Mutational analysis of a nanobody designed against ChrR

The target is the transcription negative regulator ChrR from Pseudomonadota.

Target sequence: MTEGKSWDVDLDAALTPNGRDWQPFREGIEVSWIYRAENGGSSAAFLRYAPGATVPRHRHAGYEHILILNGSQIDDNGVHGAGTMMVSPPGTGHAVVSEEGCVVLAVWEKPVEFL

Starting nanobody, numbered sequentially along the chain: QVQLQESGGGLVAAGGSLRLSCAASGNISSFYVMGWYRQAPGKERELVASIVFNDLIIYADSVKGRFTISRDNAKNTVYLAMASLKPEDTAVYYCAARASPSAGGRILYPSGYDYWGQGTQVTVSS

In silico complex, binder last:
Amino acid sequence: MTEGKSWDVDLDAALTPNGRDWQPFREGIEVSWIYRAENGGSSAAFLRYAPGATVPRHRHAGYEHILILNGSQIDDNGVHGAGTMMVSPPGTGHAVVSEEGCVVLAVWEKPVEFL
Amino acid sequence: QVQLQESGGGLVAAGGSLRLSCAASGNISSFYVMGWYRQAPGKERELVASIVFNDLIIYADSVKGRFTISRDNAKNTVYLAMASLKPEDTAVYYCAARASPSAGGRILYPSGYDYWGQGTQVTVSS
Repeated sequence: MTEGKSWDVDLDAALTPNGRDWQPFREGIEVSWIYRAENGGSSAAFLRYAPGATVPRHRHAGYEHILILNGSQIDDNGVHGAGTMMVSPPGTGHAVVSEEGCVVLAVWEKPVEFL
Repeated sequence: QVQLQESGGGLVAAGGSLRLSCAASGNISSFYVMGWYRQAPGKERELVASIVFNDLIIYADSVKGRFTISRDNAKNTVYLAMASLKPEDTAVYYCAARASPSAGGRILYPSGYDYWGQGTQVTVSS
């Protein structure tokens, strides 16, 4: 993506309805890539969950960091609201529901594996 | 048209076990979420356990490690295995379900469920 230059990412733009370019990611979830892995490398993106969106059970092949910017998610470990960073080490897994919807910043060391 | 029927309640001594079943019938092939709520005399109906179609399982803190929810999708049936029962588990246990997701759904609260069974009494004697 960028050719060796650092850049800033505006978190408020992710919370503005048309503040970034959003693409379909999965049912009920859109993605706006910050940078995207090649050959199983790291990625970072904003994800926007519509109310009621879910993610099927999956495993984390590497570390996953999820910062909830607004809204909330429910997973096997409880309810996670805005201002929470969820850190998932390799080998962990969960299923997710976002009843009210949410916007999150996600950073993946490696792509997740769906079960 | 959709009906939920609980079974398996009864009287049991403290430390004992029970297994509740809830069978769904009617013109419906699957549910977004199925679960168990309970209501003791003079108390509000509270979540015991729920299982969402994506295999997310939620337990109330008071039952974690003692109760296990499971389901049989082919039969549209949800089960609650209850072990190490205590007198404070005494309540009417209700099966509940929601057919589809909706905006602002509240699976942690009774208002998030569209279908309810008639309830089955569980009494744990001390």

All structures and effects described here are computational predictions, evaluated at the binding interface rather than measured.

(1) Mutating nanobody Gly105 to Leu, in CDR3, gives a variant that is inferior by the score. The glycine only grazes target Glu99, and the leucine variant cannot be placed reliably on ChrR, so the contacts do not explain the loss. The starting design remains the reference, the best design so far, from which each variant is made and against which it is judged.

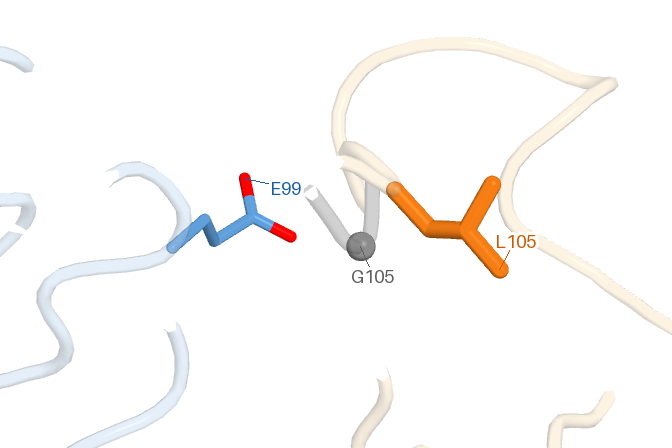
Gly105 to Leu near target Glu99, with the old residue in gray, the new one in orange and the target in blue. Here and below, any dashes link polar atoms that lie close in one sampled model; a bond that most other predictions lack is treated as absent in the text.

(2) Changing Asn54 to Trp in CDR2 is predicted to be damaging. The asparagine hydrogen bonds to the backbone of target Val55 and Val96, whereas the variant has no dependable binding geometry. A large indole ring may be hard to accommodate so close to these strands.

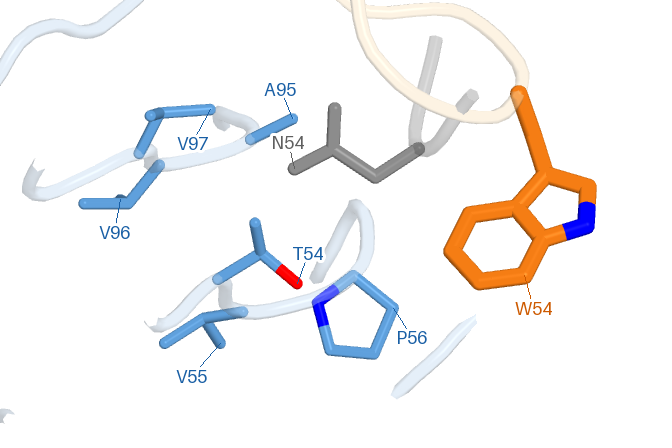
Asn54 to Trp, overlaid on the reference pose, near target Val55, Pro56 and Val96.

(3) Combining Val33 to Ala in CDR1 with Gly105 to Val in CDR3 weakens the modelled interaction. Val33 has no persistent contact with ChrR, and Gly105 only brushes target Glu99. Shortening residue 33 might disturb the nanobody's own packing, but the new complex is uncertain and the two effects cannot be separated.

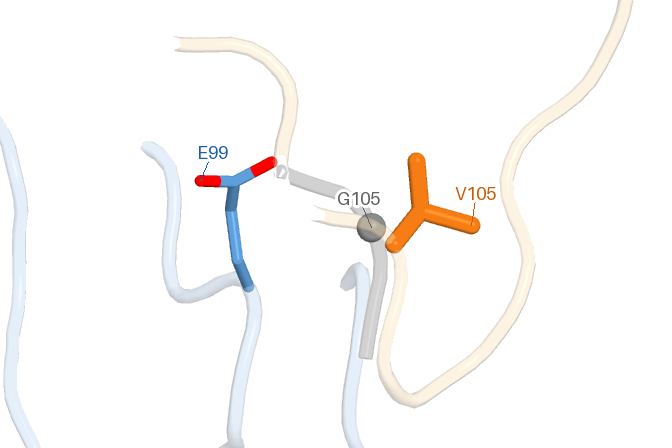
Gly105 to Val, overlaid on the reference pose, beside target Glu99.

(4) The CDR2 mutation Leu56 to Tyr is expected to hurt. Leucine lies against target Ile74, Asp75, Asp76 and Val97, a hydrophobic patch with an acidic rim. The tyrosine cannot be located with confidence, although its longer, rigid side chain plausibly fits this surface less well.

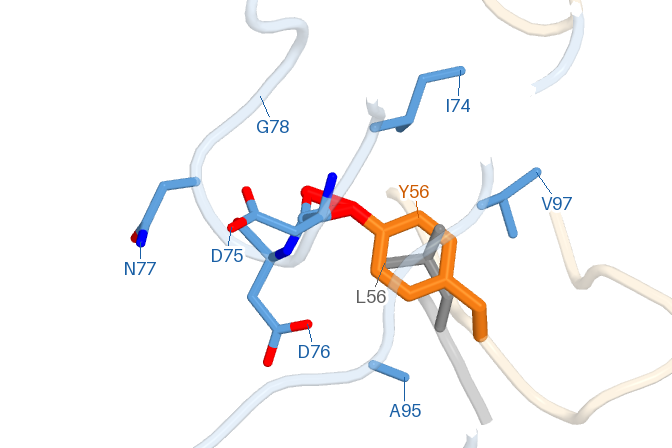
Leu56 to Tyr among target Ile74, Asp75, Asp76 and Val97.

(5) With Asp55 to Ile, also in CDR2, the modelled interaction gets weaker. Asp55 hydrogen bonds through its backbone to target Arg57, and the variant yields no trustworthy contacts. Isoleucine retains the backbone groups, so the cost may lie in losing a negative charge near the arginine or in altering the loop's shape.

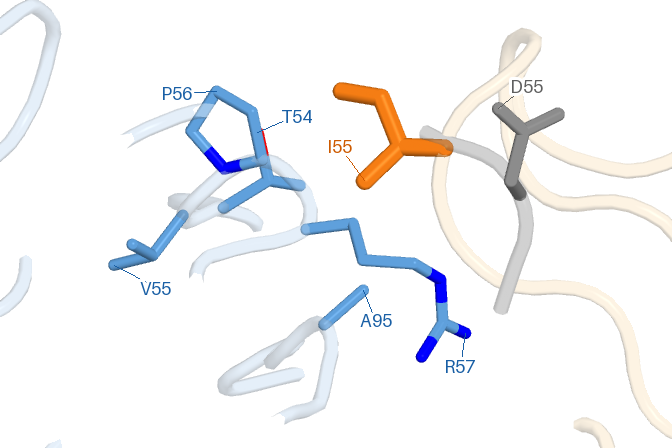
Asp55 to Ile near target Val55, Pro56 and Arg57.

(6) The variant carrying nanobody Leu56 to Glu is inferior by the score. Its orientation on the target is unresolved. A likely penalty is that glutamate offers less hydrophobic surface to target Ile74 and Val97 while bringing negative charge toward Asp75 and Asp76.

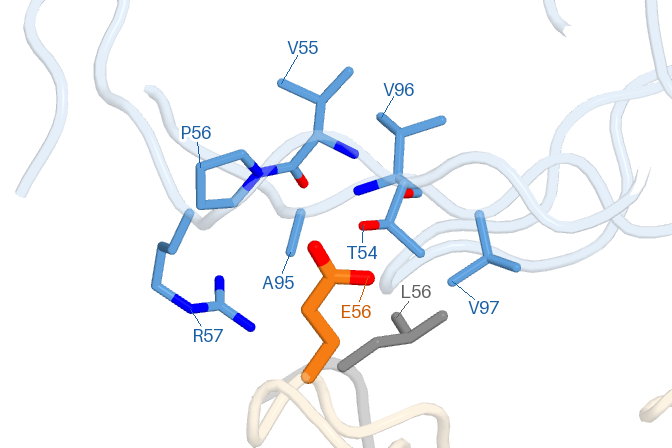
Leu56 to Glu with target Arg57, Ala95, Val96 and Val97.

(7) In CDR3, Leu108 to Asn is predicted to be damaging. The leucine rests on target Ile74, and no reliable arrangement emerges for its replacement. A polar amide is presumably a poorer partner for that aliphatic side chain.

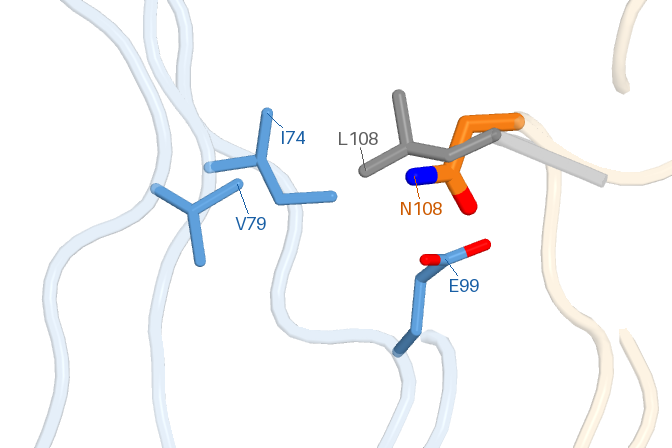
Leu108 to Asn near target Ile74, Val79 and Glu99.

(8) Trimming Val52 to Ala in CDR2 weakens the modelled interaction. The valine meets target Val97 in a nonpolar contact. Alanine may be too short to maintain it, though the variant's placement is too uncertain to confirm this.

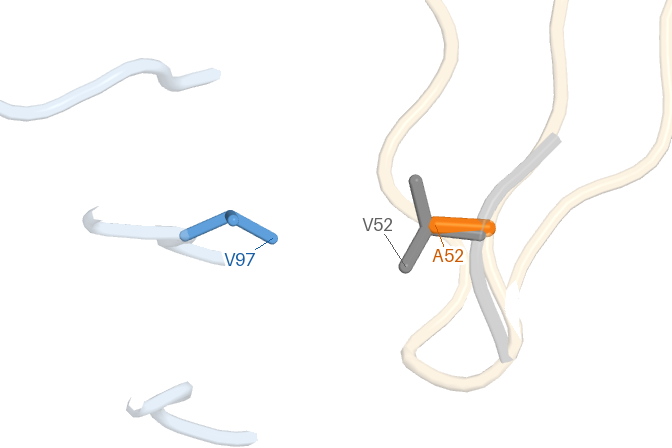
Val52 to Ala beside target Val97.

(9) Mutating nanobody Leu56 to Met is expected to hurt. The contacts with target Ile74, Asp75, Asp76 and Val97 again give way to an ill-defined complex. Since flexible, nonpolar methionine is disfavored along with tyrosine and glutamate, the site seems to prefer leucine's compact, branched shape.

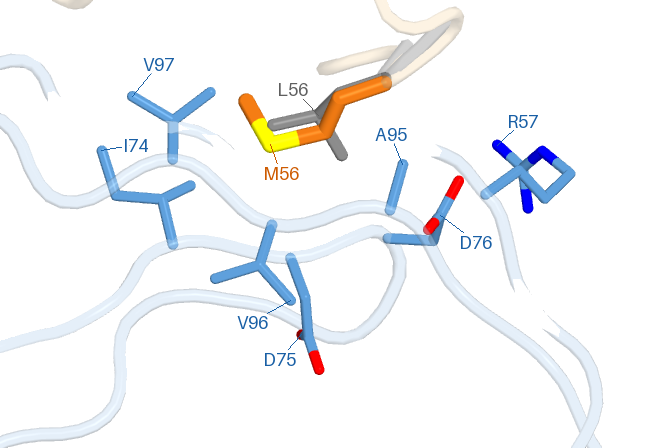
Leu56 to Met among target Ile74, Asp75, Asp76 and Val97.

(10) The CDR3 pair Arg106 to Pro and Tyr109 to Arg is inferior by the score. The backbone of Arg106 hydrogen bonds to target Glu99, while Tyr109 makes no lasting contact. Proline removes a positive charge and the backbone NH and constrains the loop, any of which could matter. However, the variant has no well-defined pose, and neither mutation is tested alone.

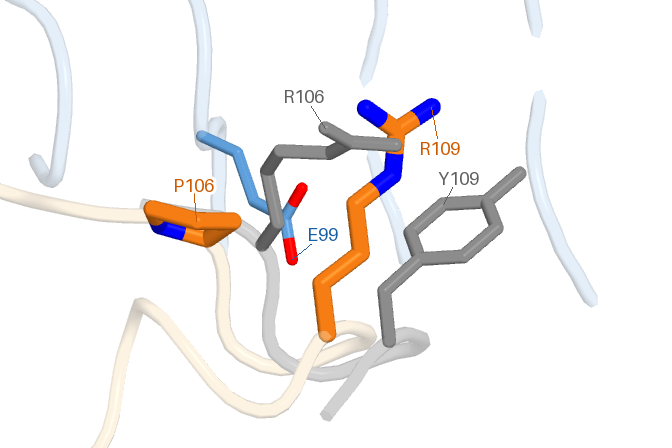
Arg106 to Pro and Tyr109 to Arg near target Glu99.

(11) Together, nanobody Tyr32 to His, Arg106 to Pro and Ile107 to Leu are predicted to be damaging. In the reference, Tyr32 lies against target Thr54, Ile107 touches target Ile74 and Glu99, and the backbones of Arg106 and Ile107 both hydrogen bond to Glu99. The new contacts are uncertain. Proline is a plausible cause, being shared with variant 10, but the other mutations may contribute. The starting design is still the reference.

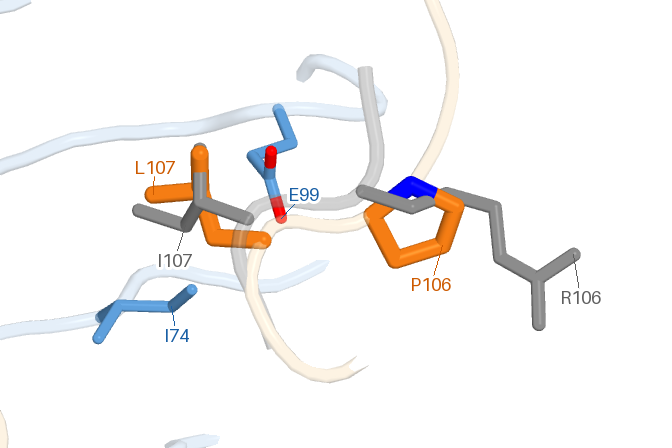
Ile107 to Leu and Arg106 to Pro, overlaid on the reference pose, near target Ile74 and Glu99.

(12) Combining nanobody Tyr32 to His, Gly105 to Val and Tyr109 to Arg makes the modelled interaction stronger. The nanobody shifts on the target. His32 preserves the ring contact with target Thr54, and Arg109 comes just within reach of target Glu99. Residue 105, formerly at the edge of Glu99, now forms a main-chain hydrogen bond with the backbone of target Pro51, as does its neighbor Gly104. Nanobody Leu56 also gains contact with target Val96. In exchange, the backbone bonds from Asp55 to target Arg57 and from Arg106 to target Glu99 disappear, and Arg106 replaces Ile107 in packing against Glu99. Each mutation has already appeared in an inferior combination, which suggests that their effects depend on context. All three are carried into the new reference.

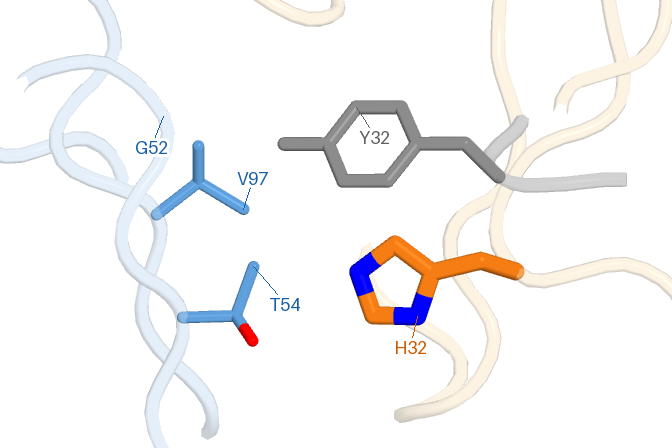
Tyr32 to His with target Gly52, Thr54 and Val97.

(13) The CDR2 mutation Asn54 to Asp is far superior by the score. In the shifted pose, neither residue holds a steady contact with ChrR, so direct contacts do not explain the gain. Elsewhere, nanobody Asp55 recovers its backbone hydrogen bond to target Arg57, and nanobody Ser102 bonds to the backbone of target Pro51 and settles against Gly52. Aspartate may act indirectly, through loop conformation or a longer-range attraction to Arg57. This variant becomes the reference.

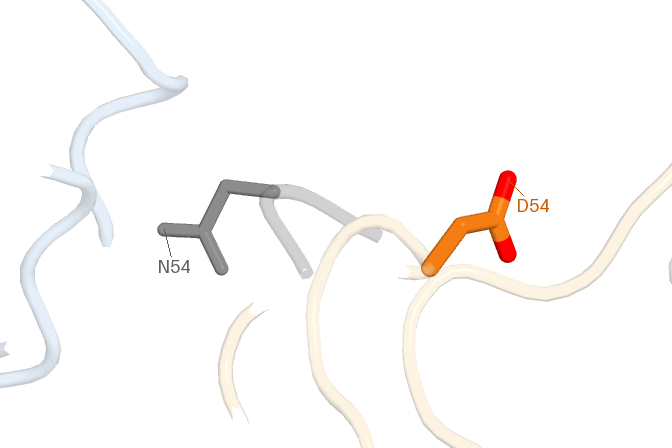
Asn54 to Asp, with the earlier nanobody overlaid on the new pose and no target residue close enough to be drawn.

(14) Introducing Phe53 to Gln, Leu56 to Tyr and Arg106 to Tyr into the nanobody is predicted to be severely damaging. Phe53 covers target Thr54, Val55 and Pro56; Leu56 sits among target Asp75, Asp76, Ala95, Val96 and Val97; and Arg106 lies along target Glu99 and Glu100. No convincing complex is obtained for the variant. Losing an aromatic face, enlarging the leucine and removing a positive charge beside two glutamates could all contribute, although only Leu56 to Tyr has been tested alone, in variant 4. The reference is unchanged.

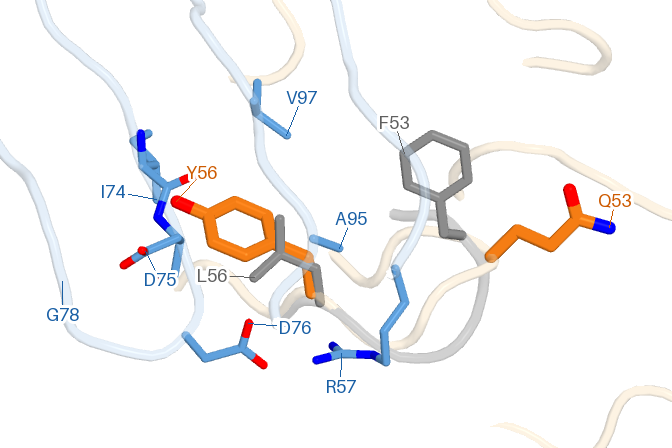
Leu56 to Tyr and Phe53 to Gln, overlaid on the reference pose, near target Arg57, Asp75, Asp76 and Val97.

(15) With nanobody Val52 to Ile, Pro101 to Ala and Val105 to Gly, the modelled interaction gets much weaker. Residue 52 trades target Val97 for Thr54. Ala101 only skims target Glu27, against which the proline rests, and Gly105 loses the backbone bond to target Pro51, keeping just marginal contact there and at Gly52. Nanobody Arg98 gains a hydrogen bond to the backbone of target Gly52, but the Asp55 and Ser102 contacts acquired in variant 13 vanish. Both CDR3 mutations increase backbone freedom, so a looser loop is a reasonable, though unproven, explanation. None of the three is retained.

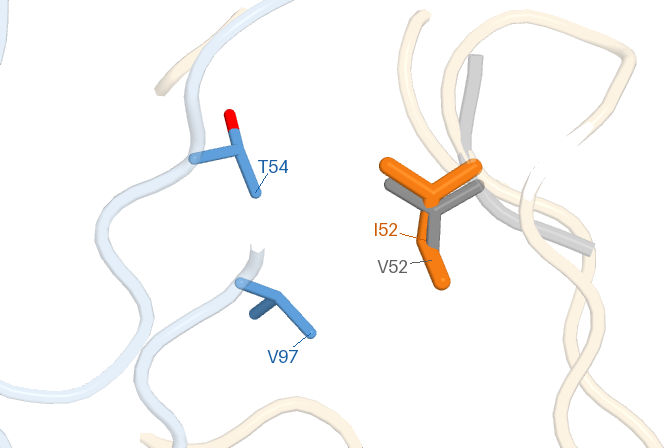
Val52 to Ile near target Thr54 and Val97.

(16) Pairing Val52 to Ile in CDR2 with Ser111 to Glu in CDR3 is predicted to be advantageous. Here the larger isoleucine keeps target Val97 while also reaching Thr54, whereas residue 111 has no sustained contact before or after. Nanobody Ala103 now meets target Ala53, and Ser102 releases target Pro51 and Gly52. Broader packing at position 52 is the more direct explanation, but an indirect effect of Glu111 cannot be excluded. The result also suggests that the loss in variant 15 owes more to its CDR3 mutations than to isoleucine. Both Ile52 and Glu111 are kept.

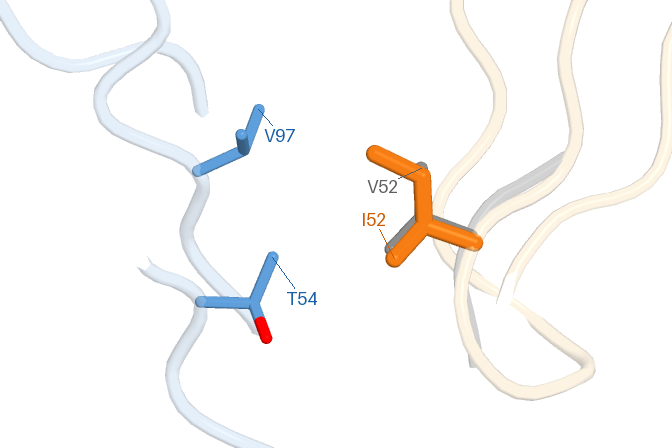
Val52 to Ile beside target Thr54 and Val97.

Variant 16 is the best design overall, far superior to the start by the score and with a confidently predicted interface. It carries Tyr32 to His, Val52 to Ile, Asn54 to Asp, Gly105 to Val, Tyr109 to Arg and Ser111 to Glu.

Final sequence: QVQLQESGGGLVAAGGSLRLSCAASGNISSFHVMGWYRQAPGKERELVASIIFDDLIIYADSVKGRFTISRDNAKNTVYLAMASLKPEDTAVYYCAARASPSAGVRILRPEGYDYWGQGTQVTVSS

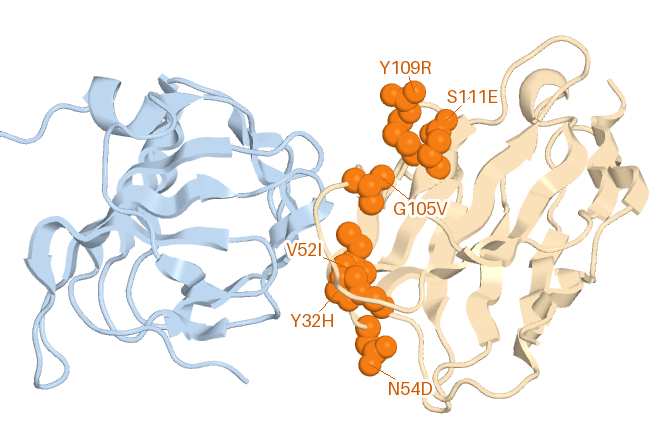
The whole final complex, with ChrR in pale blue, the nanobody in pale orange and the side chains that differ from the start as orange spheres.

Against this face of ChrR, the predictions favor closely fitted nonpolar side chains in CDR2. Ile52 bridges target Thr54 and Val97, aromatic Phe53 covers Thr54 through Pro56, Leu56 occupies the patch formed by Asp75, Asp76 and Ala95 through Val97, and Ile58 meets Ile74. Polar contacts complement this packing: nanobody His32 hydrogen bonds to target Thr54, and nanobody Asp55 forms a salt bridge with target Arg57. Aspartate is also strongly favored over asparagine at nanobody position 54, despite lacking a steady contact of its own.

In CDR3, the predictions favor a loop that presents its backbone to the target. Gly104 and Val105 hydrogen bond to target Pro51, and Ile107, Leu108 and Arg109 to target Glu99, while the basic Arg106 lies against Glu99 and Glu100. Single mutations of the starting nanobody argue against alanine at 52, tryptophan at 54, isoleucine at 55, leucine at 105, asparagine at 108, and tyrosine, glutamate or methionine at 56. With less certainty, because they are tested only in combination, the predictions also discourage replacing Phe53 or Arg106 and loosening CDR3 at Pro101 and Val105.